The target was a HEAT repeat domain-containing protein from Actinomycetes.

Target sequence: MNNVARILIDSVYWASLRSDSGSAVGVPQALWDLFSASSEDAAEAAYWRIDNEVIVQGQLHEAAVPTLEILLCMAVSVPSGAVRRTVAELIQQMVFGQPHPSEMALGNSDIASECQRLARGAIWVFYDWLSDGDSDVRQLAILILRKVEPDARRWALVMGVRREVDKAEGVQRIFSEIDRGLY

Starting minibinder: MSEEKRKEVEYYLEKALEALGRGRLVARSFRRIAKYFGVTAEQLEEAIEKVGEDAFSEERMEELREIIEELE

A model of the two together, with the target as the first chain:
Amino acid sequence: MNNVARILIDSVYWASLRSDSGSAVGVPQALWDLFSASSEDAAEAAYWRIDNEVIVQGQLHEAAVPTLEILLCMAVSVPSGAVRRTVAELIQQMVFGQPHPSEMALGNSDIASECQRLARGAIWVFYDWLSDGDSDVRQLAILILRKVEPDARRWALVMGVRREVDKAEGVQRIFSEIDRGLY
Amino acid sequence: MSEEKRKEVEYYLEKALEALGRGRLVARSFRRIAKYFGVTAEQLEEAIEKVGEDAFSEERMEELREIIEELE
């Protein structure tokens, strides 16, 4: 785990943050387990421990914001493999998420835009991931960029090339879905 | 799968369908969830009926039909 990610995890008072179970106290250990995972099964288990607390079925809780910041911090240093794929899965979920009804009831309607703003700050990571050897990472990068790339000209230029060169079935399916207006 | 577990999967599936219809989930994520829980085409068809087809745009319904075919 890189030094800045450790500092950020330690700086958050997780017990005071809202999550699906009521307190985000379990999130820091799940993040440690994710970043230290040595197998797909370990990364998958950590994924659900995080997802079920902060982005349950696309619904963002208060704890999602610092969790996403830490995931973005680690995104620059995680190598291609199961950990990167899982980090990308979580980032994609949070970028597409909407505030949980309990957060809306508290007046916290800006959680989704804050998550998108944070992810936009790491935009060059997602552009780098477009050439990852894992087609799942490339698919996730396209989806994240679809949501956070503010420059329509840059989007069209880069994705125009990626459509032509990336023949993975899953990647072409993502482009087809975008063309149909689904994202 | 026990009856209690089957009911939990059905409930989760209905919530995931709602999320898909509202744009909180993408189809890729929905496929991943369906695979993780071992969802059958019949279960998905039943869940769509319970949620109601009018909750989905024409494009979302076409997407769901594609997913049903993948599960068959």

All structures and binding outcomes below come from computational predictions, not measurements.

## Variant 1: Ala19Ile, Arg22Glu

Under Ala19Ile and Arg22Glu, the predicted interface became weaker than that of the starting design, which remained the baseline. Both positions, in binder helix 1, only grazed the target before and after. Nearby binder Arg24 lost its hydrogen bond to the backbone of target Gln57 and its packing against Gly58 and Gln59, suggesting an indirect cost.

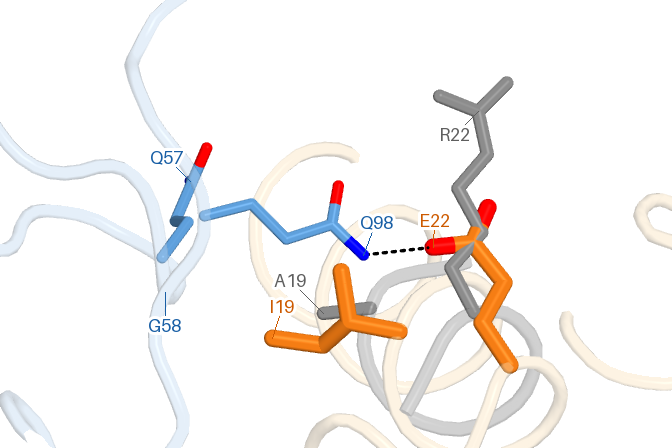
Ala19Ile and Arg22Glu near target Gln57, Gly58 and Gln98, with old side chains gray, new ones orange and target residues blue. The close-ups each come from a single predicted structure, whose polar contacts are dashed; a bond that most other predictions lack is treated as absent in the text.

## Variant 2: Tyr12Gln, Arg28Ile

Introducing Tyr12Gln and Arg28Ile sharply lowered predicted affinity, and the binder could not be placed reliably. In the baseline, Tyr12 lay against target Gln57, while Arg28, in helix 2, formed salt bridges with target Glu89 and Asp136 and a hydrogen bond to Gln139. An isoleucine side chain can supply none of these polar interactions.

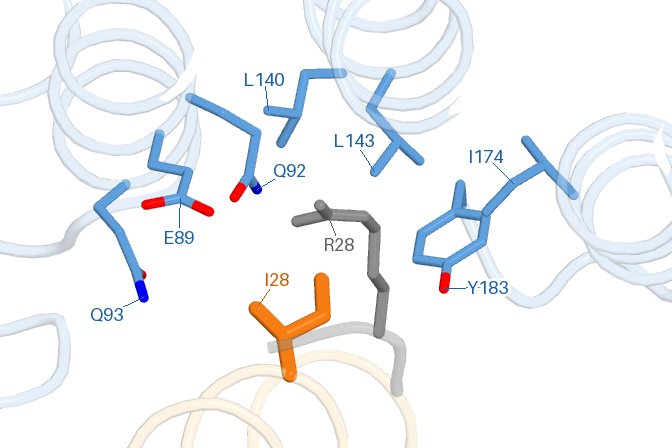
Arg28Ile with target Glu89, Gln92, Leu140 and Leu143.

## Variant 3: Arg28Gly, Arg32Gln

With Arg28Gly and Arg32Gln, the design was predicted to bind far more loosely, with no trustworthy binding geometry. Both helix 2 arginines had paired with target Glu89, so removing their charges probably left this acidic patch without a partner.

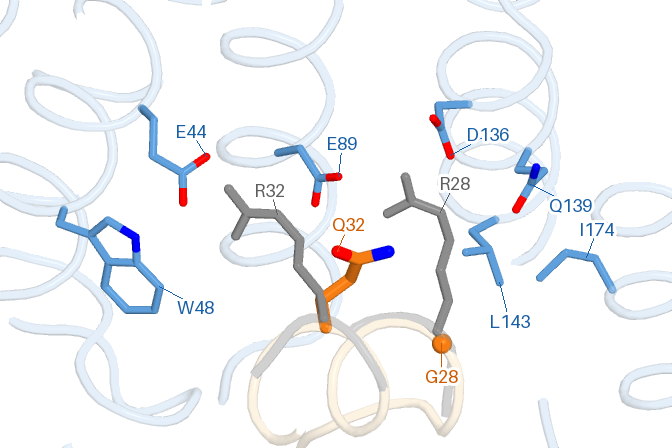
Arg28Gly and Arg32Gln, overlaid on the baseline pose, near target Glu44, Trp48, Glu89 and Asp136.

## Variant 4: Val26Met, Arg28Tyr, Ser29Asn

The sequence containing Val26Met, Arg28Tyr and Ser29Asn bound much more loosely in the prediction, and its placement was uncertain. Binder loop residue Val26 had rested against target Phe96, Leu143 and Tyr183, and binder Ser29 had hydrogen-bonded to target Gln92 and Gln93. Larger side chains may have crowded these sites, but Arg28's charge disappeared too.

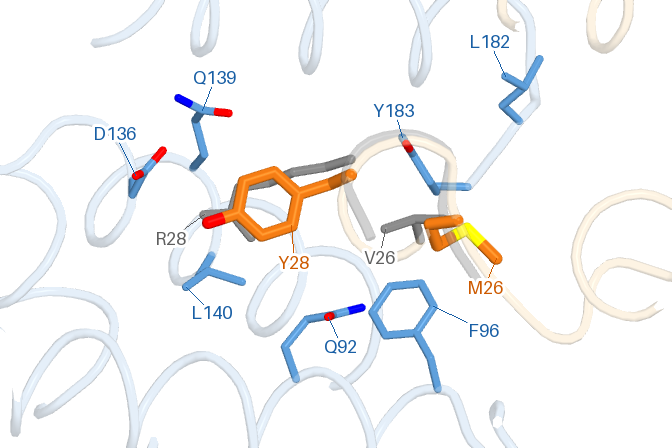
Arg28Tyr and Val26Met with target Phe96, Asp136, Gln139 and Tyr183.

## Variant 5: Leu25Asn, Arg28Asn, Glu63Asn

The computed effect of Leu25Asn, Arg28Asn and Glu63Asn was a large reduction in binding, leaving no dependable complex to inspect. Binder Leu25 had only brushed target Gln93, and binder Glu63 had sat near the like-charged target Glu177. The salt bridges of Arg28 therefore seemed the most serious loss.

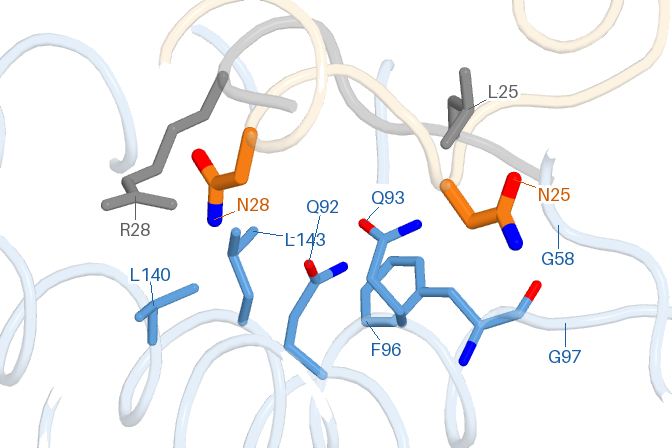
Arg28Asn and Leu25Asn with target Gln92, Gln93, Phe96 and Leu140.

## Variant 6: Arg24Ala, Val26Pro

Under Arg24Ala and Val26Pro, the modelled interface became neither clearly stronger nor weaker, so the baseline stood. In the binder loop, Ala24 kept contact with target Gln98 but gave up Gln57, Gly58 and Gln59. Binder Pro26 retained valine's hydrophobic partners and added target Gln92, suggesting that another compact side chain could serve there.

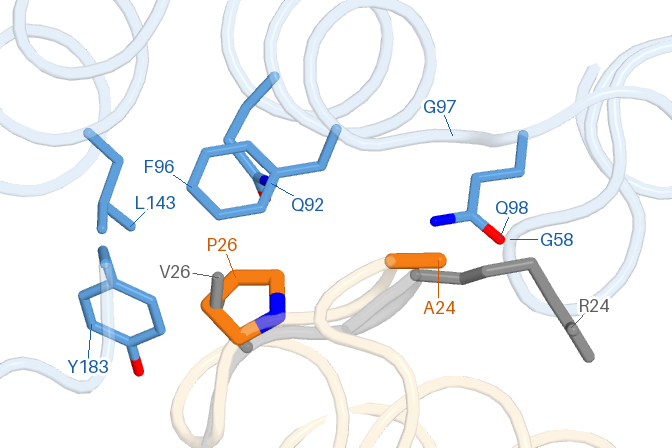
Val26Pro and Arg24Ala with target Phe96, Gln98, Leu143 and Tyr183.

## Variant 7: Arg32Tyr, Glu62Ser

Introducing Arg32Tyr and Glu62Ser greatly lowered predicted affinity. Binder Tyr32 lay against target Tyr47 and Trp48 but could not replace arginine's salt bridge to target Glu89. In binder helix 4, Ser62 lost a marginal contact with target Arg180, and binder Glu66 lost its salt bridge to that residue. Aromatic packing apparently did not repay the missing charge pairs.

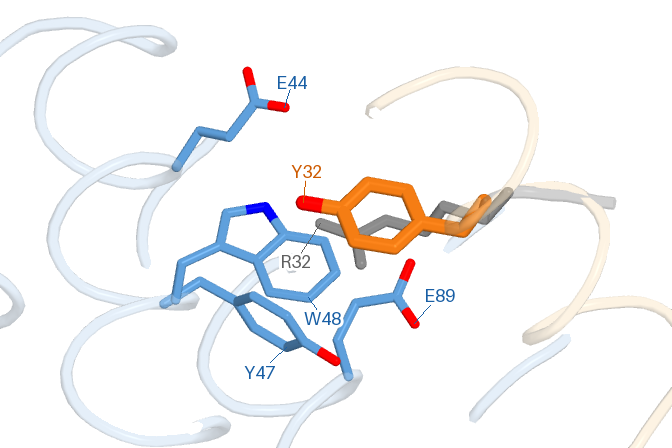
Arg32Tyr with target Glu44, Tyr47, Trp48 and Glu89.

## Variant 8: Arg24Gly, Arg32Lys

With Arg24Gly and Arg32Lys, the design was predicted to bind more tightly and became the baseline. Lys32 kept the positive charge but paired with target Glu44 instead of Glu89, while lying along Tyr47, Trp48 and Glu89. Gly24 made only glancing contacts, yet binder Ala16 and Ile33 now met target Gln57, and binder Arg22 hydrogen-bonded to target Gln98.

These gains apparently outweighed losses that included the salt bridge from binder Arg31 to target Glu177. Neither substitution could be credited alone.

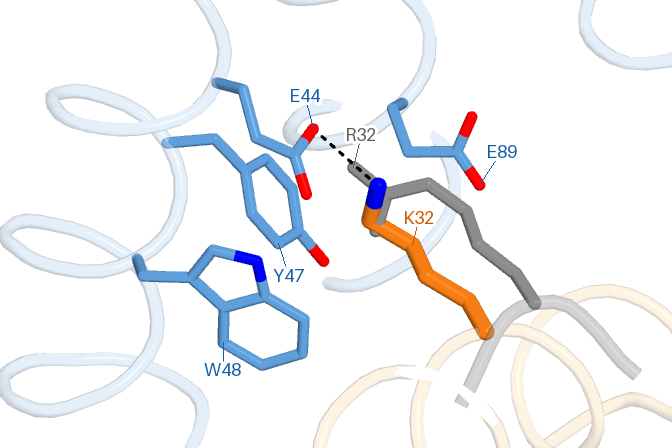
Arg32Lys with target Glu44, Tyr47, Trp48 and Glu89.

## Variant 9: Tyr12Gln, Lys15Val, Val26Thr

The sequence containing Tyr12Gln, Lys15Val and Val26Thr bound more tightly in the model, and all three were carried into the baseline. Gln12 replaced packing against target Gln57 with a hydrogen bond, a natural pairing of amides, while the shorter Val15 hardly reached that residue. Thr26, similar in shape to valine, kept the same partners.

Binder Leu25 also settled against target Gln57 and Gly58, and binder Tyr36 gained a hydrogen bond to target Asn52. The gain belonged to the set, although Gln12's presence here pointed to Arg28Ile as the likelier problem in variant 2.

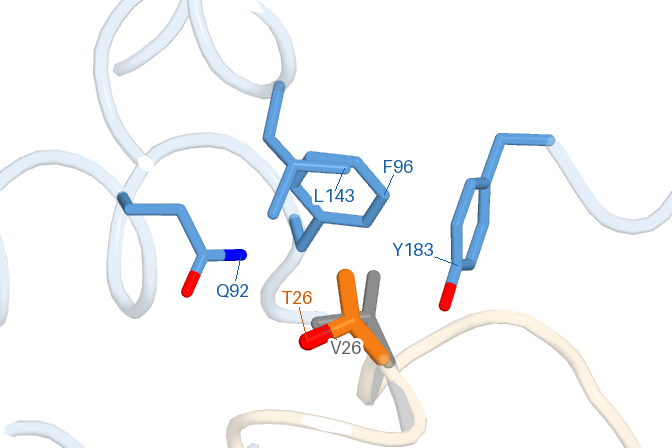
Val26Thr with target Gln92, Phe96, Leu143 and Tyr183.

## Variant 10: Glu59Ala, Glu63Arg, Glu66Arg

What Glu59Ala, Glu63Arg and Glu66Arg did to predicted binding was reduce it greatly. In helix 4, Ala59 met target Leu182, and Arg63 removed a like-charge pairing with target Glu177 but found no stable partner. Binder Arg66 brought positive charge close to target Arg180. That repulsion may have contributed, along with loss of the bridge from binder Lys32 to target Glu44.

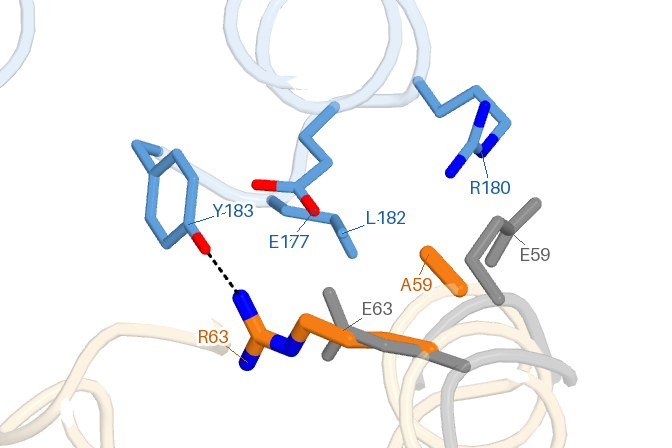
Glu63Arg and Glu59Ala with target Glu177, Arg180 and Leu182.

## Variant 11: Gly24Asn, Thr26Val, Arg60Gln

Under Gly24Asn, Thr26Val and Arg60Gln, predicted interface strength stayed about the same, and the baseline was kept. Asn24 hydrogen-bonded to the backbone of target Phe96, Val26 matched threonine's packing, and binder Glu63 gained a salt bridge to target Arg180. However, Gln60 lacked arginine's hydrogen bond to the backbone of target Leu182, and binder Leu25 lost its packing. Gains and losses plausibly cancelled.

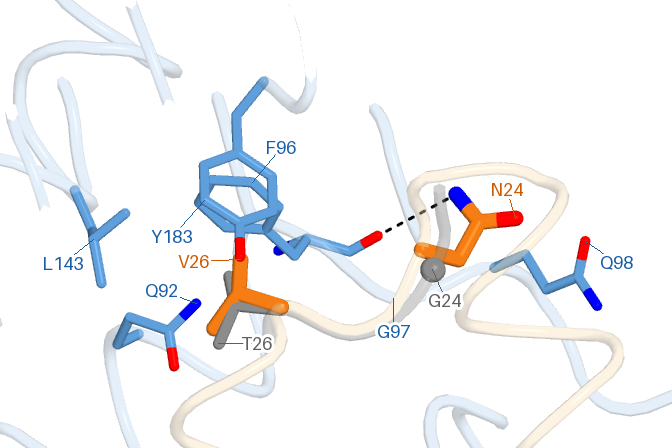
Thr26Val and Gly24Asn with target Phe96, Gly97, Gln98 and Tyr183.

## Variant 12: Ala16Arg, Tyr36Leu, Phe37Tyr

Introducing Ala16Arg, Tyr36Leu and Phe37Tyr lowered expected affinity steeply and left the binder's position unresolved. Ala16 had sat against target Gln57, which Phe37 also skimmed, so arginine may have been too bulky. Leucine could not reproduce Tyr36's aromatic contact with target Trp48 or its hydrogen bond to Asn52. These possible costs could not be separated.

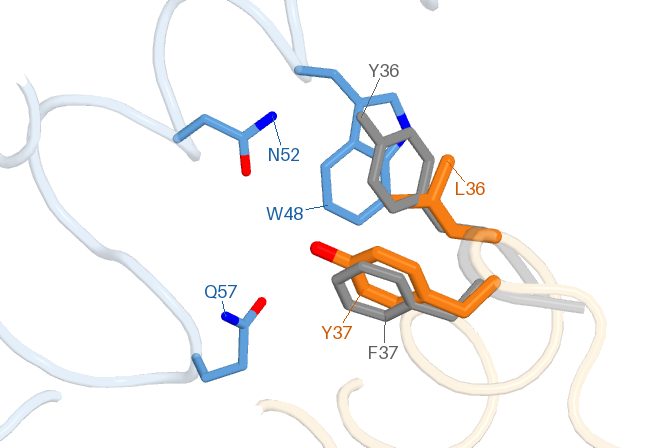
Tyr36Leu and Phe37Tyr, overlaid on the baseline pose, near target Trp48, Asn52 and Gln57.

## Variant 13: Ala19Gln, Glu59Pro

With Ala19Gln and Glu59Pro, the design was predicted to bind much like the baseline and was not adopted. Gln19 reached the backbone of target Gly58 with a hydrogen bond, and Pro59 rested against target Leu182. Binder Arg22 lost its hydrogen bonds to target Gln98, perhaps offsetting those additions.

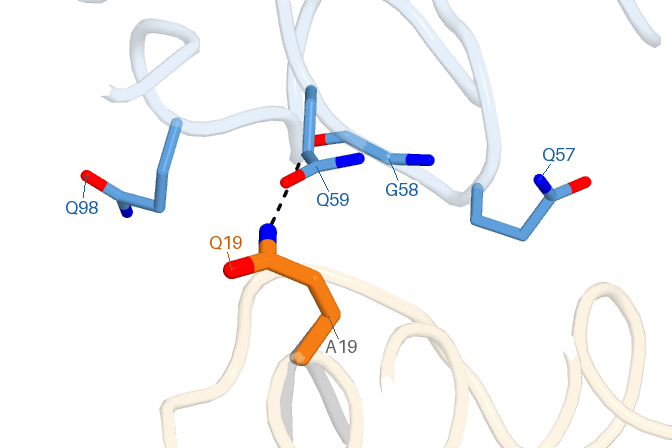
Ala19Gln with target Gln57, Gly58, Gln59 and Gln98.

## Variant 14: Leu20Ile, Arg28Ile

The sequence containing Leu20Ile and Arg28Ile was modelled to bind far more loosely, in a shifted orientation. Binder position 20 had no lasting target contact with either side chain. Ile28 still touched target Glu89, Asp136, Gln139 and Leu140, but without salt bridges or a hydrogen bond. Filling this acidic site with a nonpolar group seemed insufficient.

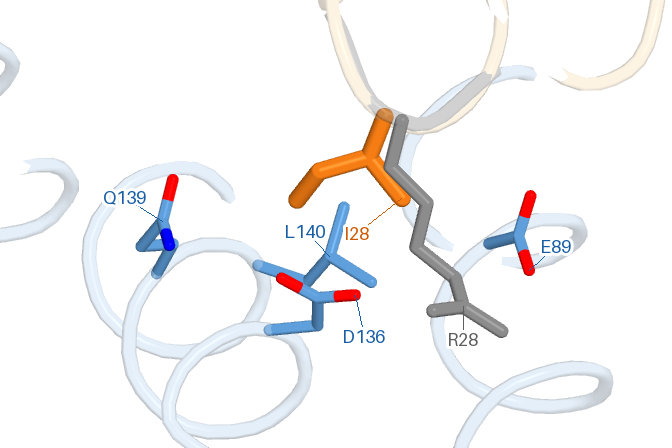
Arg28Ile, with the baseline binder overlaid on the new pose, near target Glu89, Asp136, Gln139 and Leu140.

## Variant 15: Tyr11Glu, Arg28Ile, Phe37Lys

The effect of Tyr11Glu, Arg28Ile and Phe37Lys was a large drop in computed binding. Binder positions 11 and 37 made little or no target contact before or after, while Ile28 retained only target Leu140. As in variant 14, binder Lys32 gained a salt bridge to target Glu89, which apparently could not stand in for Arg28.

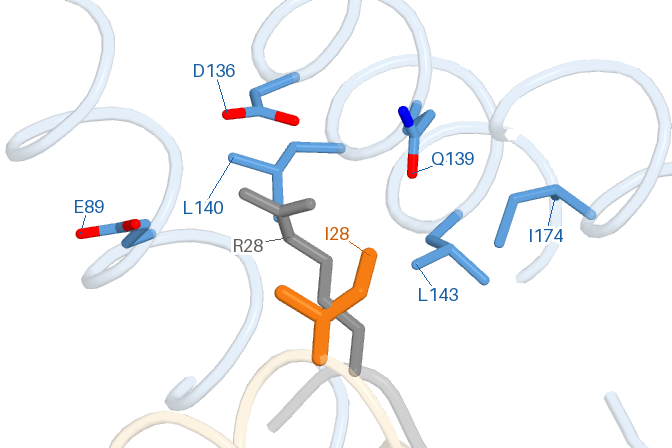
Arg28Ile with target Glu89, Asp136, Gln139 and Leu140.

## Variant 16: Val15Tyr, Leu25Ala, Arg60Tyr

Under Val15Tyr, Leu25Ala and Arg60Tyr, the predicted interface became much weaker. Tyr15 added packing and a hydrogen bond at target Gln59, and Tyr60 preserved the contacts with target Leu182. The smaller Ala25 no longer lay against target Gln57 and Gly58. Binder Ser29 lost its hydrogen bond to target Gln92, and binder Lys32 its bridge to target Glu44, suggesting that the substitutions together disturbed helix 2.

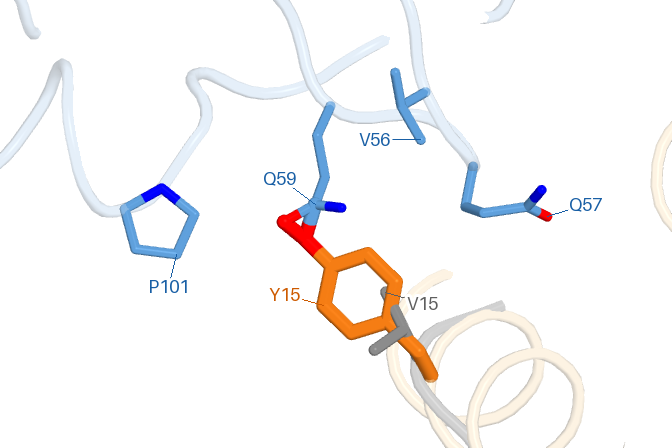
Val15Tyr with target Val56, Gln57, Gln59 and Pro101.

## The resulting design

Variant 9 was the best overall, with far better predicted binding than the start. It carried Tyr12Gln, Lys15Val, Arg24Gly, Val26Thr and Arg32Lys.

Final sequence: MSEEKRKEVEYQLEVALEALGRGGLTARSFRKIAKYFGVTAEQLEEAIEKVGEDAFSEERMEELREIIEELE

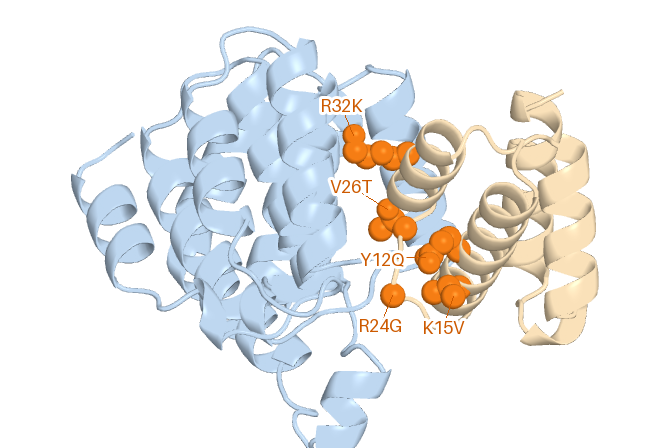
The final complex, with the target pale blue, the binder pale orange and side chains that differ from the start as orange spheres.

## What the target favored

Above all, the predictions favored positive charge on binder helix 2. Arg28 engaged target Glu89, Asp136 and Gln139, and every variant replacing it fared far worse, although each carried other substitutions. At binder position 32, arginine or lysine paired with a target glutamate, whereas variants with glutamine or tyrosine fell sharply. Binder Ser29 added a hydrogen bond to target Gln92, and binder Tyr36 supplied a ring and a hydrogen bond for target Trp48 and Asn52.

In the binder loop, the predictions favored a compact residue at position 26 (threonine, valine or proline) against target Phe96, Leu143 and Tyr183, while position 24 tolerated several side chains. The best design surrounded target Gln57 with a hydrogen-bonding Gln12 and nonpolar Ala16, Leu25 and Ile33. From helix 4, its Arg60 held target Leu182, and its Glu70 paired with target Arg173.

The predictions argued against neutral residues at binder positions 28 and 32. More tentatively, they disfavored combinations that put positive charge beside target Arg180, enlarged binder Ala16 while replacing Tyr36, or shortened binder Leu25. New peripheral hydrogen bonds brought no predicted gain in several variants that also lost established contacts.